Mutational analysis of a minibinder against Clostridioides difficile FliW

The surface covered by the binder on the flagellar assembly factor FliW of Clostridioides difficile consisted of strands and neighbouring loops, with hydrophobic side chains, accessible backbone groups and several charged residues. All structures and binding effects described here were computed rather than measured.

Target sequence: MMKITLKKGILGFENLKEYELLDIENEDILKEFNSTEEDCIGFIVVSPFEIIKEYEIVLNQETIEKLEVKSPNDIMLLNIITVGQTLEESTVNMKAPIVINVRNNCGMQIILQDEEYSIWHPLLRGDGGC

Starting sequence of the 74-residue minibinder: MTVEELREKLVKLAIEVLENPGKSPEEALASFEDERFKGKVLRLIETLKENGKDYSEEELEIMVLNHVSSMMQQ

Helix 4 of the binder supplied most of the starting interface, reaching from target K95, I111 and I119, past L11 and F13, to F43 and I44. Helix 3 and the following loop met the target around G12 and E14, while helix 1 lay against target W120. Each variant was made from, and compared with, the best design at that point, termed the incumbent.

The S69K variant ranked far lower than the starting design and was discarded. In helix 4, S69 had rested against target T82 and formed a hydrogen bond with it. Lysine lost both interactions and lay against target I44, while binder R7 parted from target W120 and binder T47 lost its bond to the target G12 backbone. The long, charged side chain probably fitted poorly beside the strand and disturbed the wider interface.

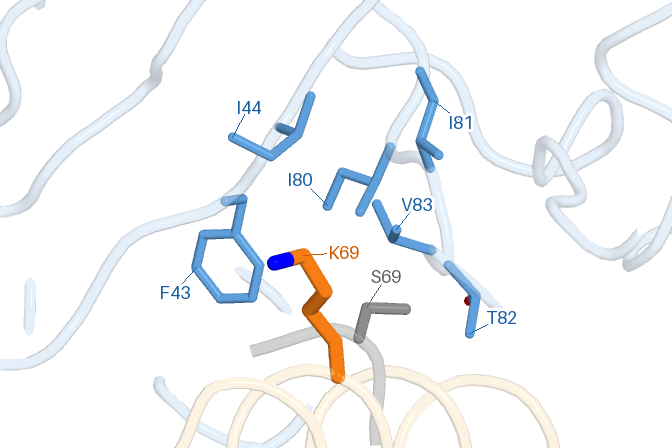
S69K near target I44 and T82, with the old side chain in gray, the new one in orange and target residues in blue. These views use one predicted model apiece and draw its polar contacts as dashes; the text follows the consensus of the predictions, so the two can differ.

E61I, also in helix 4, was predicted to impair binding slightly and was not kept. Glutamate had leaned on target I119, whereas isoleucine, although more hydrophobic, only grazed it. Binder H67 and S70 also lost hydrogen bonds to the target backbone, which may have contributed.

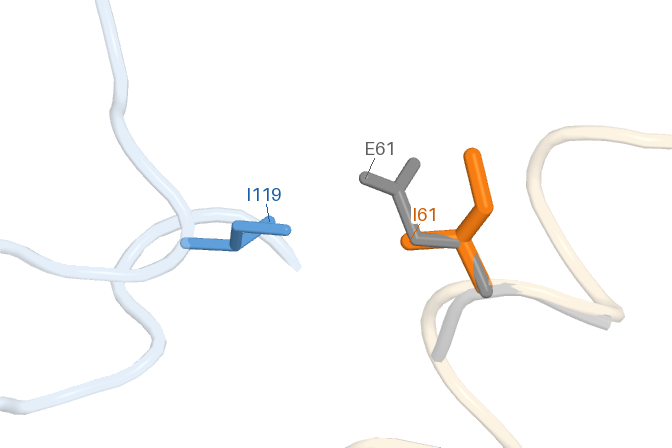
E61I beside target I119.

Combining K40I in helix 3 with S70Y in helix 4 left the ranking essentially unchanged, and the starting design stayed. K40 had scarcely reached target C40, while I40 met target F13. Tyrosine exchanged the serine's hydrogen bond to the target G42 backbone for one to C40, and its contact with target F43 for one with I41. The effects of the two mutations could not be separated.

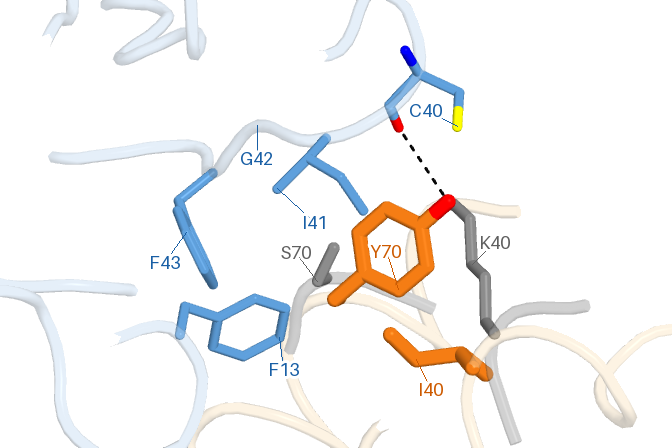
K40I and S70Y with target F13 and C40 to F43.

The helix 4 pair S69A and S70D ranked slightly higher and became the incumbent. Alanine remained against target T82 without the serine's hydrogen bond. Aspartate preserved the bond to the target G42 backbone and the contact with F43, and also reached target F13 and I41. This broader fit may have supplied the gain, although the comparison isolated neither mutation.

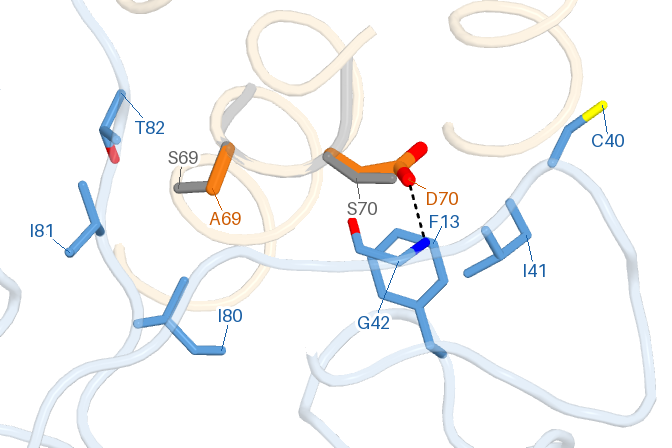
S69A and S70D among target F13, I41, G42 and T82.

K40M was predicted to be tolerated, with no advantage, and was left out. In the new incumbent, binder K40 donated a hydrogen bond to the target C40 backbone; methionine could not, and merely brushed target I41. Bonds gained between binder Q73 and the target backbone from G42 to I44 may have compensated.

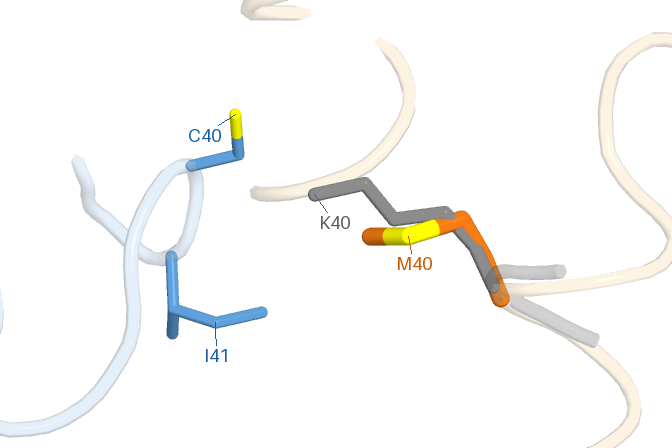
K40M next to target C40 and I41.

With A69N, the design ranked level with the incumbent, so alanine was retained. Asparagine extended the contact from target T82 to I80 and formed hydrogen bonds with T82 and the I81 backbone. The site thus accommodated a modest polar side chain, whose new bonds perhaps only repaid the cost of removing the amide from water.

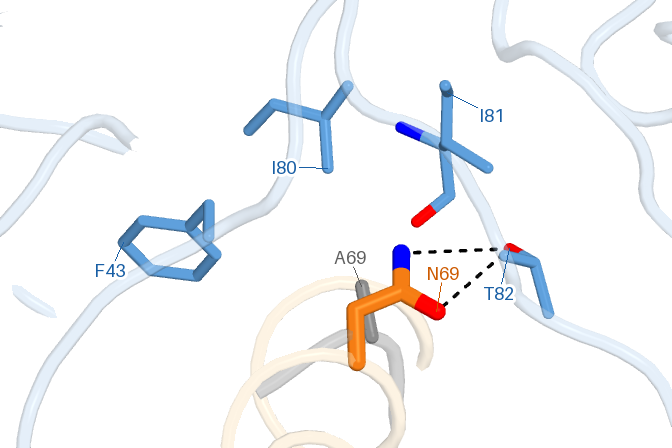
A69N alongside target I80, I81 and T82.

The D70Y variant was expected to be a weaker binder and was dropped. Tyrosine still touched target F13 and I41 but lost F43 and the hydrogen bond to the G42 backbone, and binder K40 no longer bonded to target C40. The ring seemed a poor substitute for a compact polar group at this stretch of backbone.

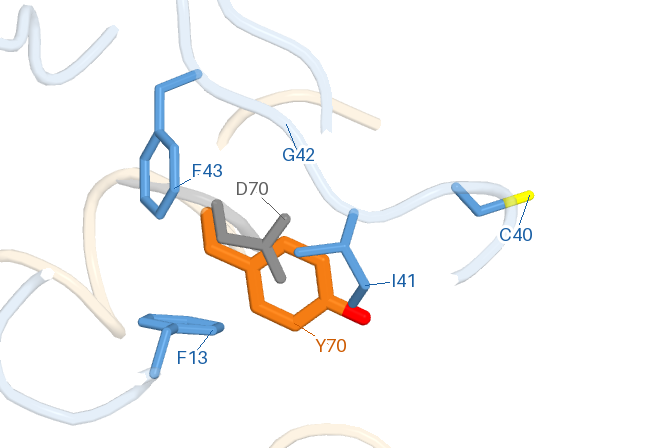
D70Y with target F13, I41, G42 and F43.

I62E, in helix 4, made no appreciable difference to the ranking and was not adopted. Isoleucine had sat among target L11, A96 and I111. Glutamate lost A96 but kept the other contacts and formed a hydrogen bond with target N93, which may have offset the cost of placing a charge in a largely nonpolar patch.

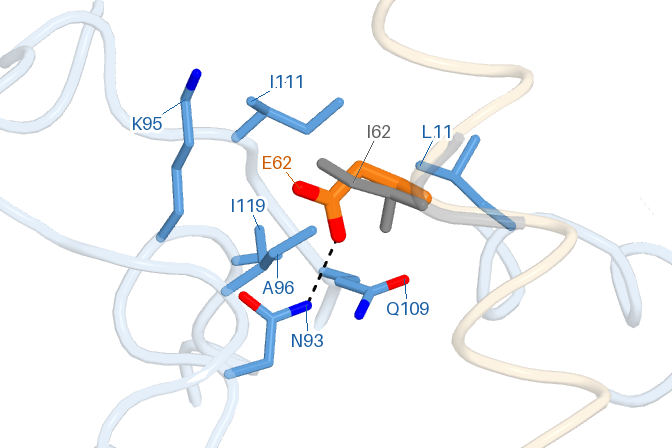
I62E among target L11, N93, A96 and I111.

Together, M71I in helix 4 and Q74N at the C terminus were predicted to be neutral, and neither was kept. Position 71 had no persistent contact with the target as either residue. Asparagine maintained the glutamine's hydrogen bond to the target C40 backbone, settled against that residue and added a bond to the G42 backbone, without evident benefit to the pair.

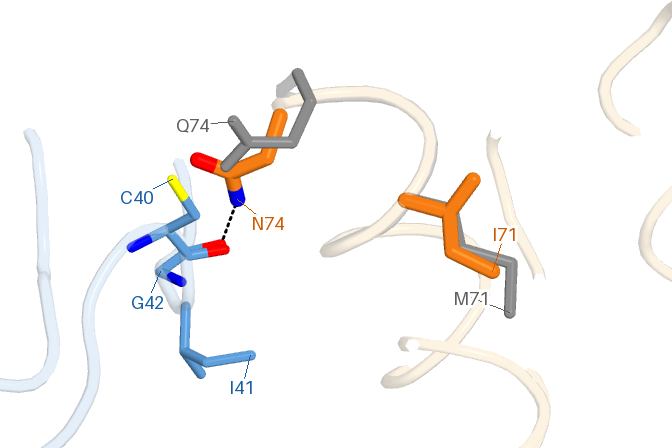
M71I and Q74N shown with target C40, I41 and G42.

Q73S, at the end of helix 4, was predicted to improve binding slightly and was carried forward. Glutamine had lain across target F43 and I44; serine gave up these contacts for a hydrogen bond to the target G42 backbone. A short side chain loses little freedom on forming such a bond, which might account for the small advantage.

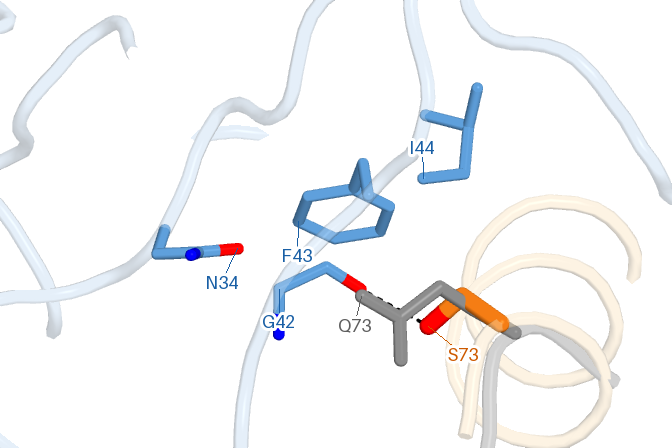
Q73S near target G42, F43 and I44.

The variant carrying T47N in helix 3 and Y55E in the following loop ranked lower and was rejected. Asparagine preserved the threonine's interactions with target G12 and added a hydrogen bond to target E14. Y55 had covered target L11 and E14 and bonded to both E14 and the G12 backbone, whereas E55 simply placed a negative charge near E14. Binder I62 and M63 also lost contact with target L11. Charge repulsion and looser packing were plausible causes, though neither mutation was tested alone.

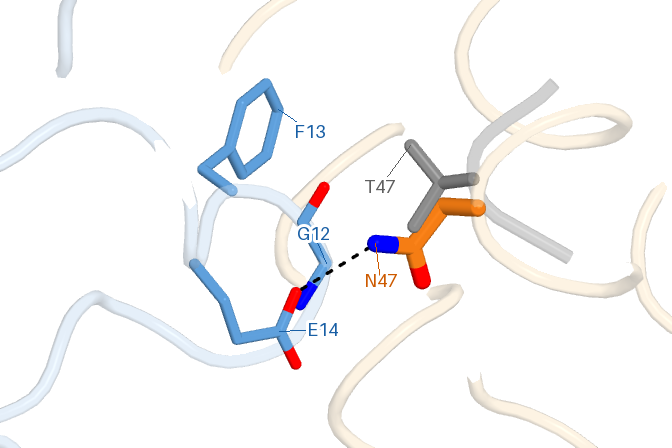
T47N beside target G12, F13 and E14.

D70V was predicted to be damaging, and aspartate stayed. Valine retained target F13 and F43 but lost I41, and its side chain could not bond to the G42 backbone. The bond from binder K40 to target C40 also disappeared, suggesting that nonpolar contact did not make up for the polar interactions here.

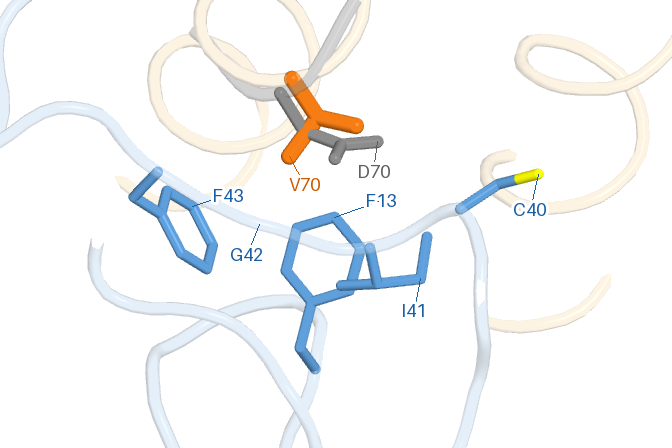
D70V with target F13 and C40 to F43.

Near the N terminus, T2Q was expected neither to help nor to hurt and was not retained. Both threonine and glutamine made only glancing contact with target Q85, consistent with a peripheral position.

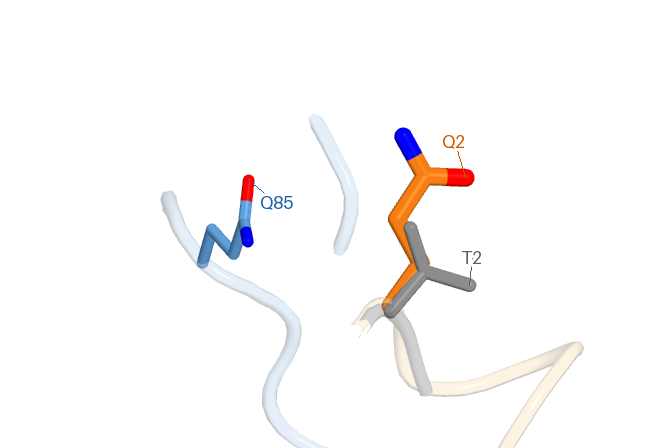
T2Q near target Q85.

Pairing L65E with D70F in helix 4 gave about the same ranking, leaving the incumbent in place. L65 had contacted target N93, I119 and W120; glutamate kept I119 and W120 and formed hydrogen bonds with target T82 and W120. Phenylalanine held the aspartate's contacts with target F13, I41 and F43 but lacked its bond to G42. Gains at one site may have balanced losses at the other, or both mutations may have been neutral.

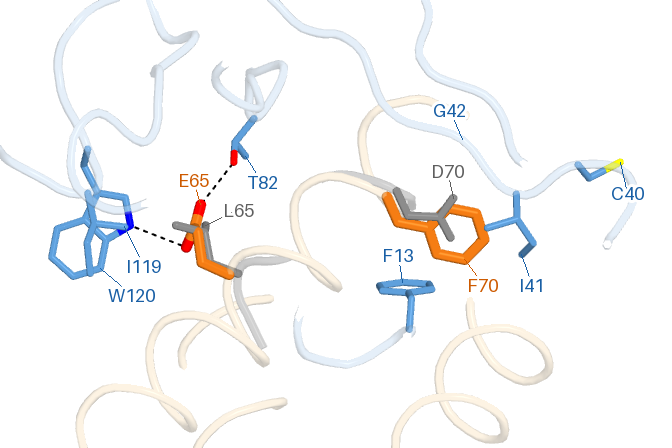
L65E and D70F with target F13, I41, T82, I119 and W120.

D70L was expected to hurt binding and was set aside. Leucine touched target F13 and I41 but lost F43 and the bond to G42, while binder K40 and H67 lost their own bonds to the target backbone. As with valine, hydrophobicity alone appeared insufficient to replace aspartate.

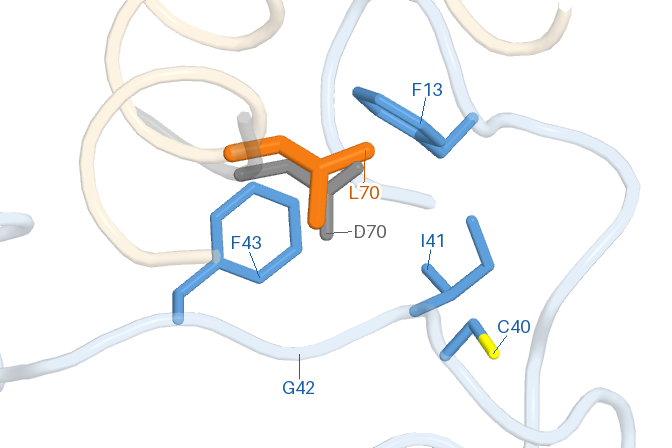
D70L beside target F13, I41, G42 and F43.

Y55H and E61M were jointly predicted to be tolerated but offered no gain, and the incumbent stood. Histidine lost the tyrosine's hydrogen bonds and only skimmed target L11 and E14. Position 61, by then marginal to target I119, stayed at the fringe of I119 and W120 as methionine. The contacts did not explain why this cost so little, but the result suggested that the T47N and Y55E penalty involved more than removal of the tyrosine.

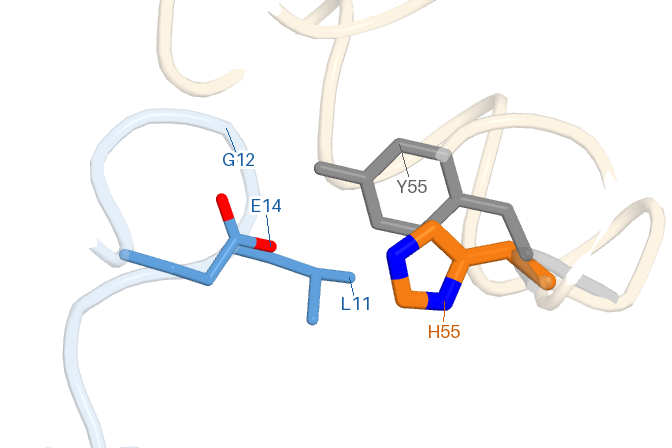
Y55H near target L11, G12 and E14.

The reversion D70S ranked lower and was not kept. Serine maintained the hydrogen bond to the target G42 backbone and the contact with F43, but no longer reached target F13 or I41. This comparison isolated an advantage of aspartate over the original residue in this background, apparently from combining the backbone bond with wider contact.

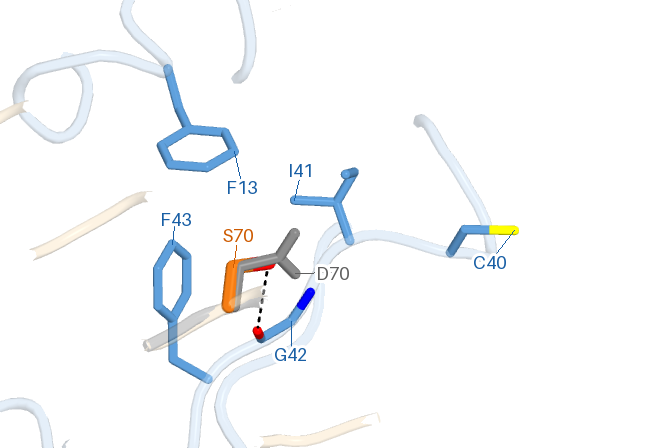
D70S among target F13, I41, G42 and F43.

The R7D variant, altered in helix 1, was expected to be a stronger binder and became the incumbent. Both arginine and aspartate lay against target W120, but after the mutation binder V3 and E4 also met that tryptophan. Binder E58 regained target I111, while binder T47 lost its bond to the target G12 backbone. The shorter side chain may have let helix 1 settle more fully against W120, although the charge reversal could also have mattered.

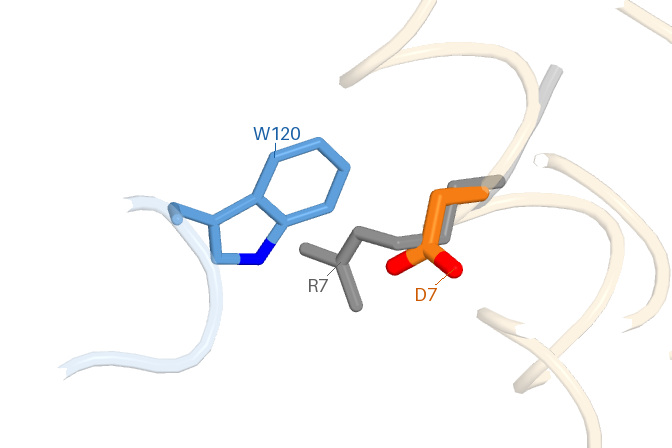
R7D next to target W120.

This variant was the best design overall. It carried R7D, S69A, S70D and Q73S, ranked far higher than the starting design and had a confidently predicted interface.

Final sequence: MTVEELDEKLVKLAIEVLENPGKSPEEALASFEDERFKGKVLRLIETLKENGKDYSEEELEIMVLNHVADMMSQ

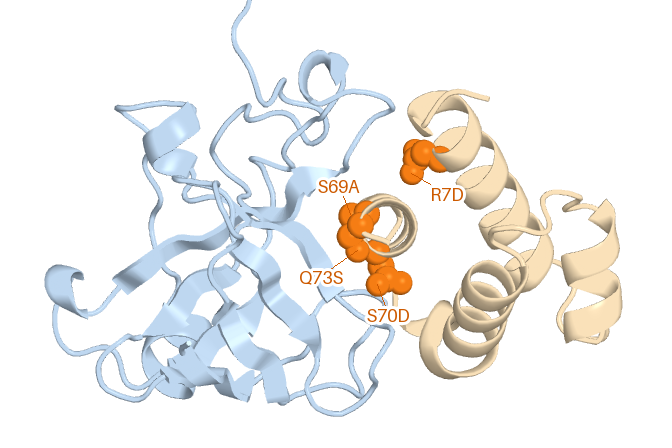
The final complex, with the target in pale blue, the binder in pale orange and the side chains changed by R7D, S69A, S70D and Q73S as orange spheres.

Taken together, the predictions favored a binder that laid helix 4 across the hydrophobic residues of FliW while bonding to its exposed backbone. Nonpolar I62, M63 and L65 of the binder covered target L11, A96, I111, I119 and W120, and polar N66 and H67 bonded to the target backbone at L11 and G12. Binder K40, D70, S73 and Q74 engaged the backbone at target C40 and G42, and salt bridges joined binder R43 to target E38 and binder E58 to target K95. Several of these positions were never varied, so their roles rested on the modelled structure alone.

The clearest preference was for aspartate at binder position 70, where tyrosine, valine, leucine and serine each ranked lower, and phenylalanine drew level in its only test, alongside L65E. The predictions also favored aspartate over arginine at position 7, a compact residue at 69 and, slightly, serine at 73. Glutamate was tolerated at 62 and in the paired variant at 65, finding a hydrogen-bond partner in each case, but additional bonds or hydrophobicity did not reliably raise the ranking. The changes to avoid were lysine at 69 beside target T82, loss of either the backbone bond or the broad contact at 70 without compensation and, more tentatively, a negative charge at 55 facing target E14.